# Mutating a minibinder against a Microvirga Thaumarchaeal output domain-containing protein

The starting design is an 84-residue minibinder that lays its β-sheet against a Thaumarchaeal output domain-containing protein from Microvirga. Every structure and binding outcome described here is a computer prediction, not a measurement.

Target sequence, possibly one domain of the protein: MPSDAIRFTCPACGSSELEATPIVHHLICAYVGPSYDFEARDGHRCPKCLRALRDHDHAAEIVGESARCRLCETEFVVPHDPVQGA

Starting design: NHHFEFRSKKKHLVVYLDMDKKGSVSVAIFRVDPKTGKFELANWTRRKRVSFSKFQRIASLIRRLISISSVEEIMREVQRILFN

The binder's fourth strand pairs with a target strand, with backbone hydrogen bonds from binder W44 to target V77 and from binder R46 to target E75. Binder Y16, A28, F30 and L41 cover a largely nonpolar surface made of target I23, H25, A30, V32 and V63. Binder R46 and K48 meet acidic side chains, and Q79 and F83, on the binder's second helix, rest by the target loop holding P11.

Each step makes one mutation in the working design, the best so far, and is compared with it.

## Step 1: R46→N

The R46→N mutation is predicted to worsen binding sharply. Binder R46, on strand 4, forms salt bridges with target D37 and E75, hydrogen bonds to target Y31 and lies against target P34. Asparagine is short and uncharged, so it probably cannot replace these interactions. The model finds no reliable placement for the variant, and arginine stays.

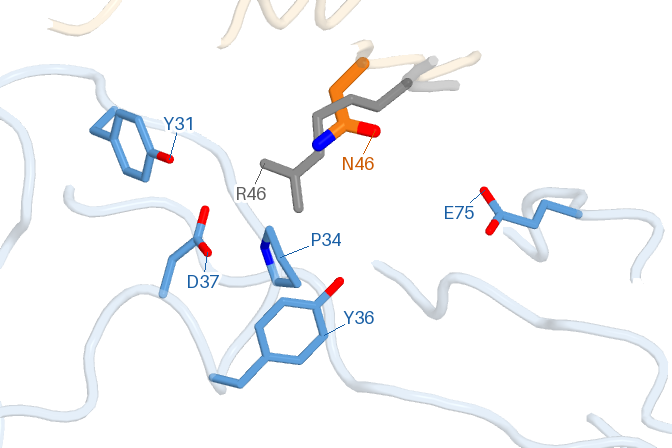
R46→N with target Y31, P34, Y36, D37 and E75, showing the old side chain in gray, the new in orange and target residues in blue. Here and below, any dashes link polar atoms that lie close in one sampled model; the text follows the consensus of the predictions, so the two can differ.

## Step 2: N43→E

Once N43→E is adopted, the binder is expected to hold the target far more loosely. Binder N43, also on strand 4, only grazes target V77, yet with glutamate the complex cannot be modelled with confidence. So faint a contact does not explain the loss. Asparagine is retained.

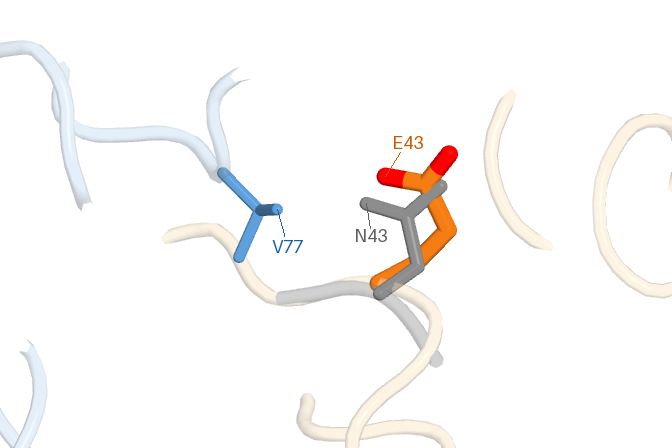
N43→E beside target V77.

## Step 3: W44→Y

The W44→Y mutant is classed as affinity-enhancing in the prediction. In the middle of the binder's pairing strand, tryptophan lies against target I23, V32, P34, S66, E75 and F76. The smaller tyrosine keeps I23, V32 and E75, along with the backbone bond to target V77.

Its neighbours adjust. Binder R46 trades its hydrogen bond to target Y31 for one to Y36 and loses its salt bridge with E75. Binder R47 gives up a hydrogen bond to target T74 and settles against A12. A smaller ring may let the strand seat more comfortably, though the contacts alone do not establish why. Y44 joins the working design.

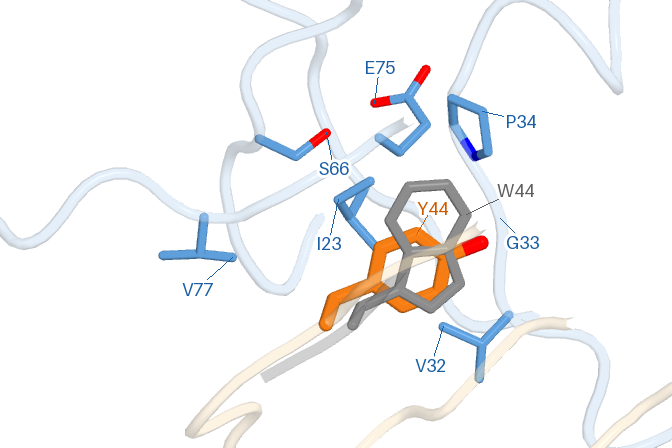
W44→Y among target I23, V32, G33, P34, S66, E75 and V77.

## Step 4: Y44→R

With Y44→R in place, the modelled binder engages the target far worse than the working design does. Of tyrosine's partners, arginine keeps only target I23, and the pose shifts. Binder F30 leaves target H25, binder T45 loses its hydrogen bond to the target E75 backbone, and binder R46 leaves target P34.

New contacts from binder Y16 to target H25 and from binder D18 to target K48 do not compensate. A flexible, charged chain seems a poor substitute for a ring on this mostly nonpolar patch, and tyrosine stays.

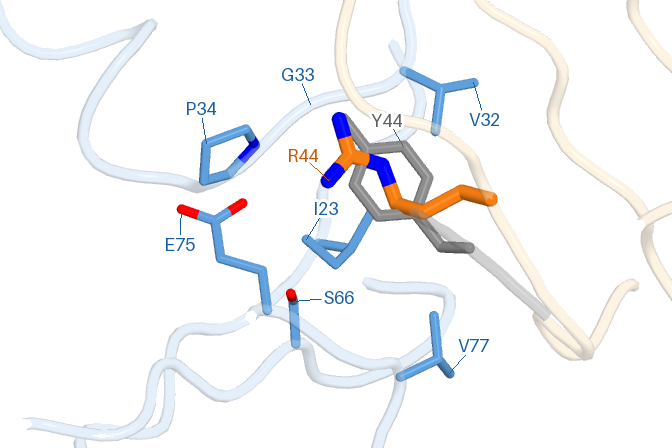
Y44→R among target I23, V32, G33, P34, S66, E75 and V77.

## Step 5: F83→Y

Following F83→Y, the binder is predicted to bind much less tightly. Binder F83, at the end of helix 2, covers target P11, A12 and T74. Tyrosine keeps A12 and T74 but loses P11. The added hydroxyl may stop the ring from lying across the whole patch, and the mutation is dropped.

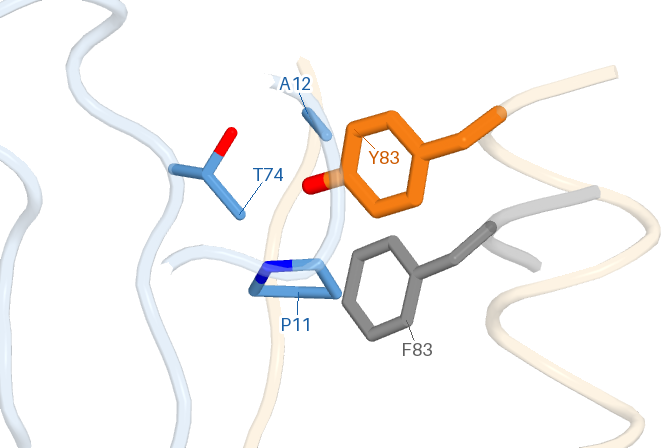
F83→Y with target P11, A12 and T74.

## Step 6: Y44→M

In the model, Y44→M appears to compromise binding severely. Binder Y44 sits against target I23, V32 and E75, whereas the methionine variant has no dependable pose. Methionine is nonpolar but lacks a rigid, flat face. Together with the arginine result, this suggests that the site needs an aromatic shape, so Y44 remains.

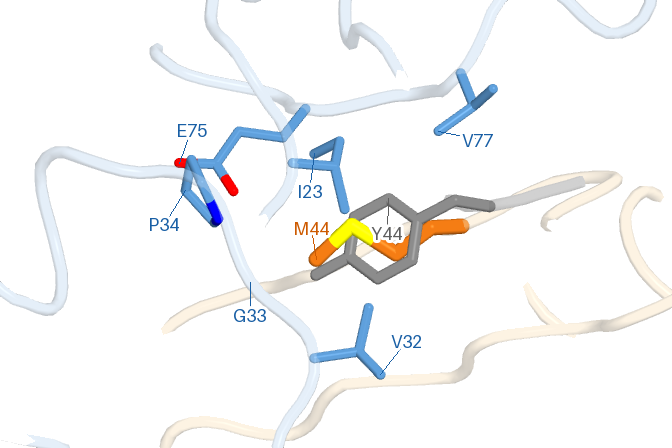
Y44→M among target I23, V32, G33, P34, E75 and V77.

## Step 7: R46→P

The computed consequence of R46→P is a large loss of binding. Binder R46 now reaches target P34, Y36, D37 and E75, while proline makes no lasting contact. Besides removing the charge, proline lacks the backbone NH used in strand pairing, which probably adds to the damage.

The binder moves, and its Y44 and T45 lose target E75 while its R47 loses target A12. It picks up contacts with target H25, K48 and V63 instead, but the variant is discarded.

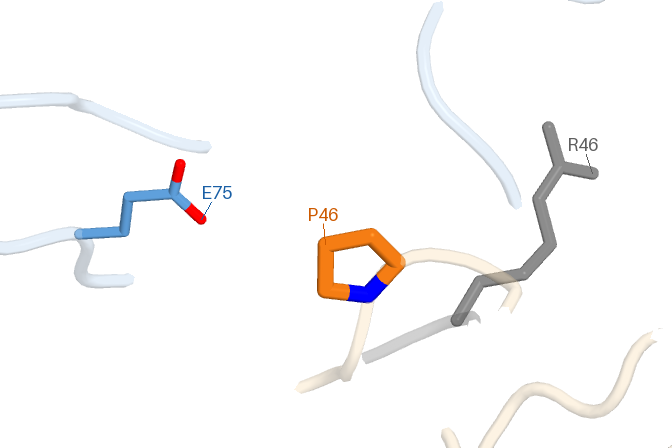
R46→P near target E75, with the old binder laid onto the new pose.

## Step 8: R47→K

Once it carries R47→K, the binder is expected to bind far more loosely. Binder R47, on strand 4, rests against target A12, while lysine merely brushes target T74. Both are positive, so charge alone is not enough. Arginine's longer reach and flat guanidinium group may be what allow the packing, and it is kept.

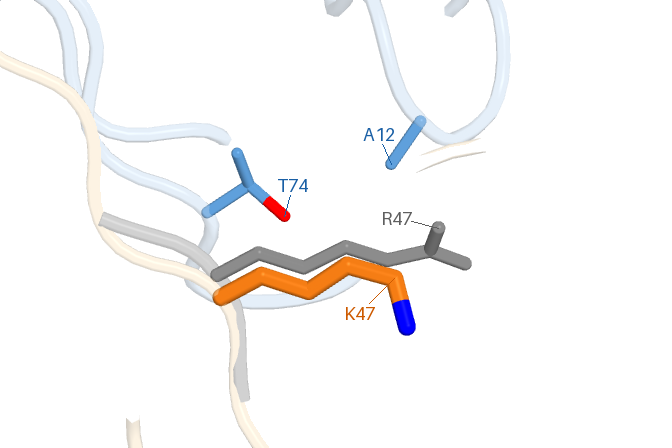
R47→K with target A12 and T74.

## Step 9: N43→L

The prediction classes N43→L as strongly affinity-reducing. Leucine turns the binder's glancing touch on target V77 into real packing, and binder Y44 gains contacts with target G33 and P34 and a backbone hydrogen bond to S66. These gains leave the outcome unexplained. Since acidic and nonpolar replacements both fare badly, N43 may matter for the binder's own local structure. It stays.

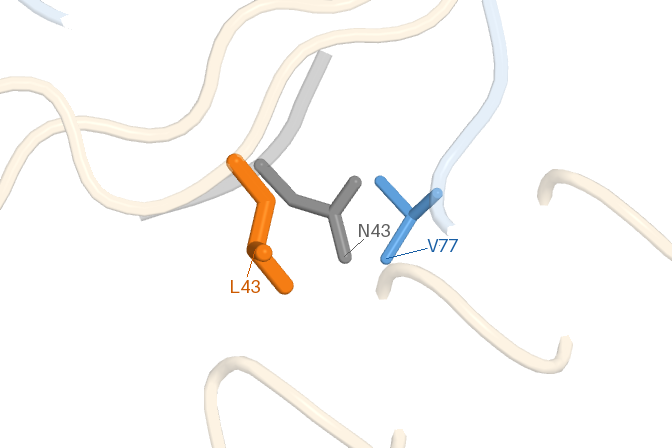
N43→L beside target V77.

## Step 10: K48→L

With K48→L in place, predicted engagement is far poorer than in the working design. Binder K48, in the loop after strand 4, lies along target E73 and forms a salt bridge with it. Leucine offers nothing to a carboxylate, and the model cannot place the variant confidently. The charge pair probably helps secure this end of the strand, and lysine is retained.

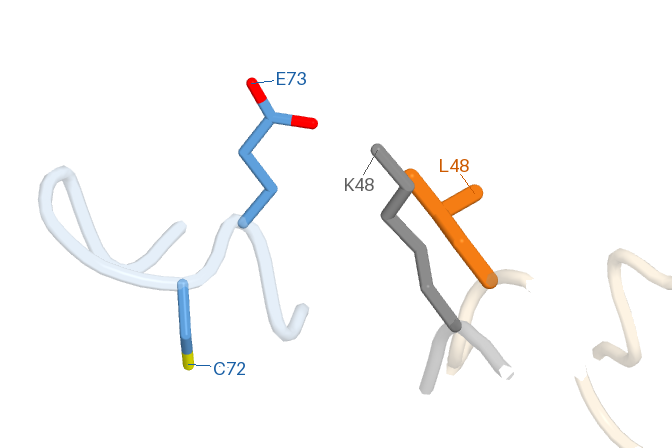
K48→L with target C72 and E73.

## Step 11: F30→Y

Following F30→Y, the binder is expected to bind much less tightly. Binder F30, on strand 3, presses against target H25 and V32, and no trustworthy pose emerges with tyrosine. The extra hydroxyl may be crowded, or buried without a hydrogen-bonding partner. The working design keeps phenylalanine.

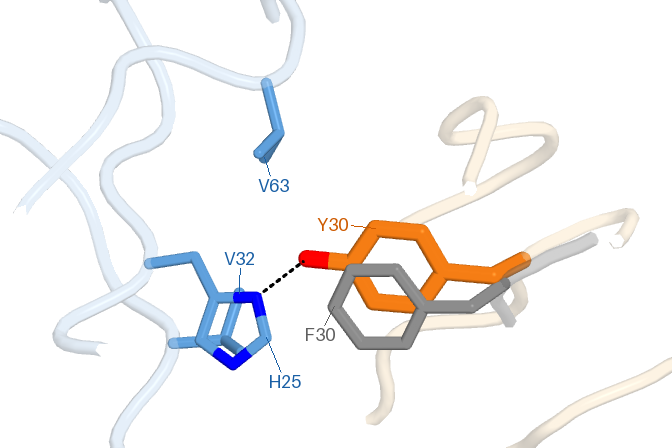
F30→Y with target H25, V32 and V63.

## Step 12: R46→M

According to the model, R46→M appears to weaken binding greatly and leaves the pose uncertain. Methionine could in principle mimic the aliphatic stem that binder R46 lays against target P34 and E75. It cannot supply the salt bridge to target D37 or the hydrogen bond to Y36, which suggests that the charged tip matters. It is not carried forward.

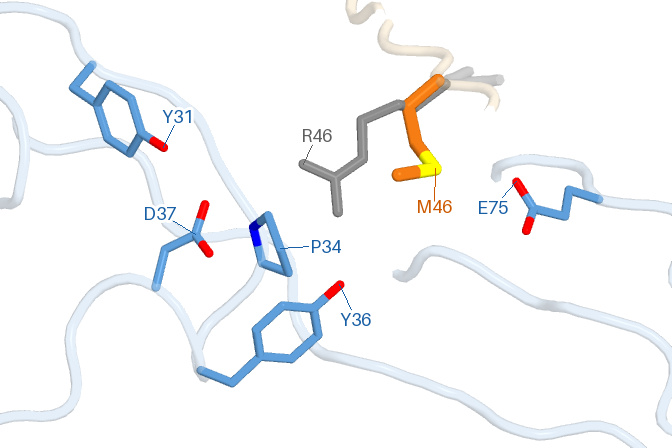
R46→M with target Y31, P34, Y36, D37 and E75.

## Step 13: E72→L

For E72→L, the predicted result is much worse binding. Binder position 72, on helix 2, has no persistent target contact as either residue. The only contact change is that binder Y44 gains target P34, which does not account for the loss. An effect on the binder's own fold is possible, and glutamate stays.

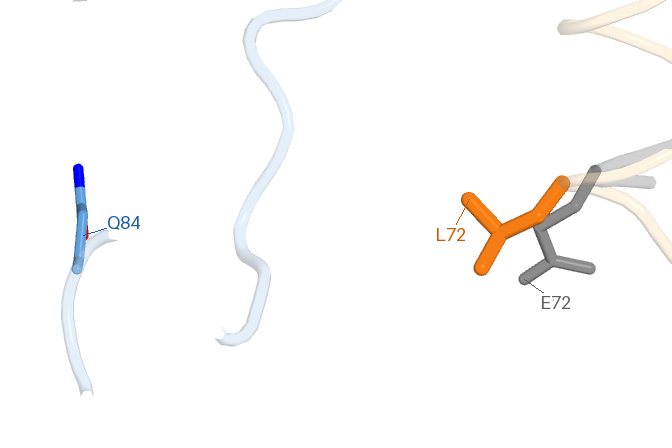
E72→L with target Q84.

## Step 14: R46→L

Once R46→L is introduced, the binder's modelled hold on the target is far looser, with no reliable pose. Leucine is branched and nonpolar, so it cannot reproduce the bonds from binder R46 to target Y36 and D37. As with methionine, hydrophobic bulk seems insufficient beside this acidic surface, and the mutation is set aside.

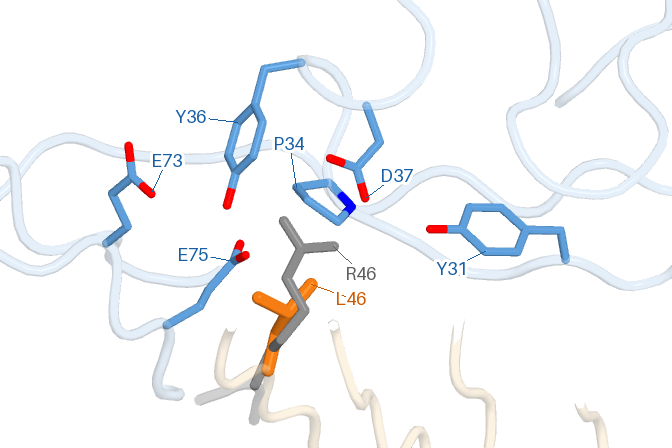
R46→L with target Y31, P34, Y36, D37, E73 and E75.

## Step 15: F83→L

The F83→L mutant is predicted to be strongly affinity-reducing. Leucine on the binder's helix keeps target P11 and A12 but loses T74. Binder R46 regains its salt bridge with target E75 and binder R47 its hydrogen bond to target T74, while their neighbour Y44 leaves target E75 and R47 leaves target A12.

Tyrosine and leucine each uncover a different end of the patch, so phenylalanine seems best shaped to span it. F83 remains.

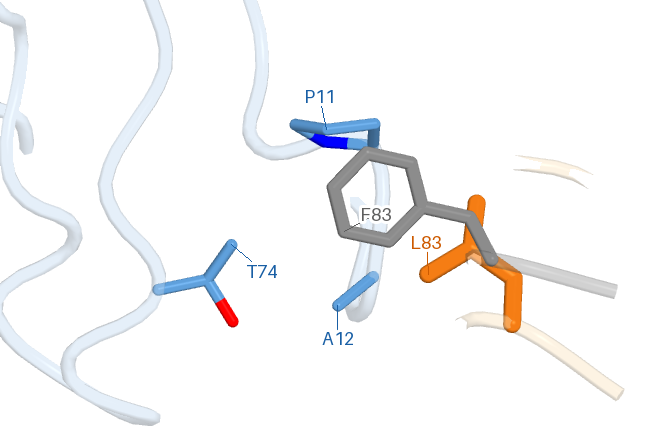
F83→L with target P11, A12 and T74.

## Step 16: L41→F

With L41→F in place, the binder is predicted to engage the target better than the working design does. Binder L41, on strand 4, touches target I23 and V63. Phenylalanine keeps both and extends to target G64 and V77. The larger ring probably fills nonpolar space that leucine leaves open, helped by glycine's lack of a side chain.

Binder Y44 also gains target G33 and P34, although it does so in the weaker N43→L variant too. F41 joins Y44 in the working design.

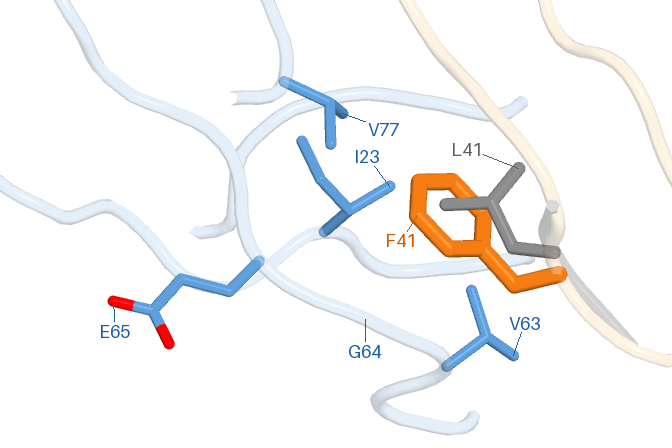
L41→F among target I23, V63, G64, E65 and V77.

## Step 17: R46→A

Following R46→A, the binder is expected to bind far less tightly than the working design. Alanine removes both the stem that lies against target P34 and E75 and the tip that bonds to target Y36 and D37. The complex cannot be modelled confidently, consistent with a need for arginine's reach and charge. R46 stays.

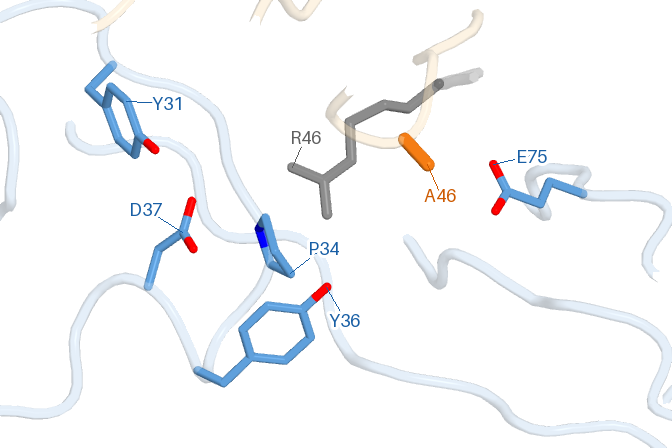
R46→A with target Y31, P34, Y36, D37 and E75.

## The final design

The best design overall carries L41→F + W44→Y. It is predicted to bind far better than the starting design, and its interface is modelled with confidence.

Final sequence: NHHFEFRSKKKHLVVYLDMDKKGSVSVAIFRVDPKTGKFEFANYTRRKRVSFSKFQRIASLIRRLISISSVEEIMREVQRILFN

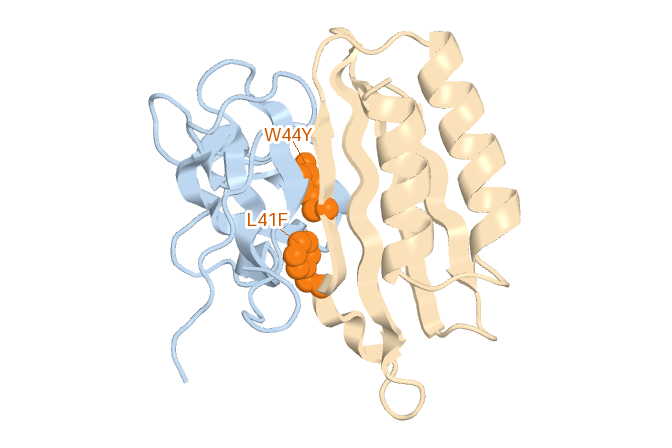
The whole final complex, with the target in pale blue, the binder in pale orange and the side chains that differ from the start as orange spheres.

## What this target wants from a binder

The predictions favor a binder strand paired with the target's E75–V77 segment through positions 44 to 46, with aromatic rings over the adjoining nonpolar surface. Binder position 41 prefers phenylalanine to leucine, reaching target I23, V63, G64 and V77. Position 44 prefers tyrosine to tryptophan and does poorly with arginine or methionine. Phenylalanine is favored at binder position 30, against target H25 and V32, and at 83, across target P11, A12 and T74. Binder Y16, A28 and T45 also contribute contacts but are untested.

At the strand's far end, the models favor long, basic side chains. Binder R46 pairs with target D37 and tolerates none of the replacements tried, binder K48 pairs with target E73, and binder R47 packs against target A12 where lysine does not.

The predictions argue against neutralizing binder positions 46 and 48, putting proline in the pairing strand, adding a hydroxyl at 30 or 83, or shrinking 83 to leucine. They also favor leaving binder N43 and E72 in place, even though these make little or no contact with the target.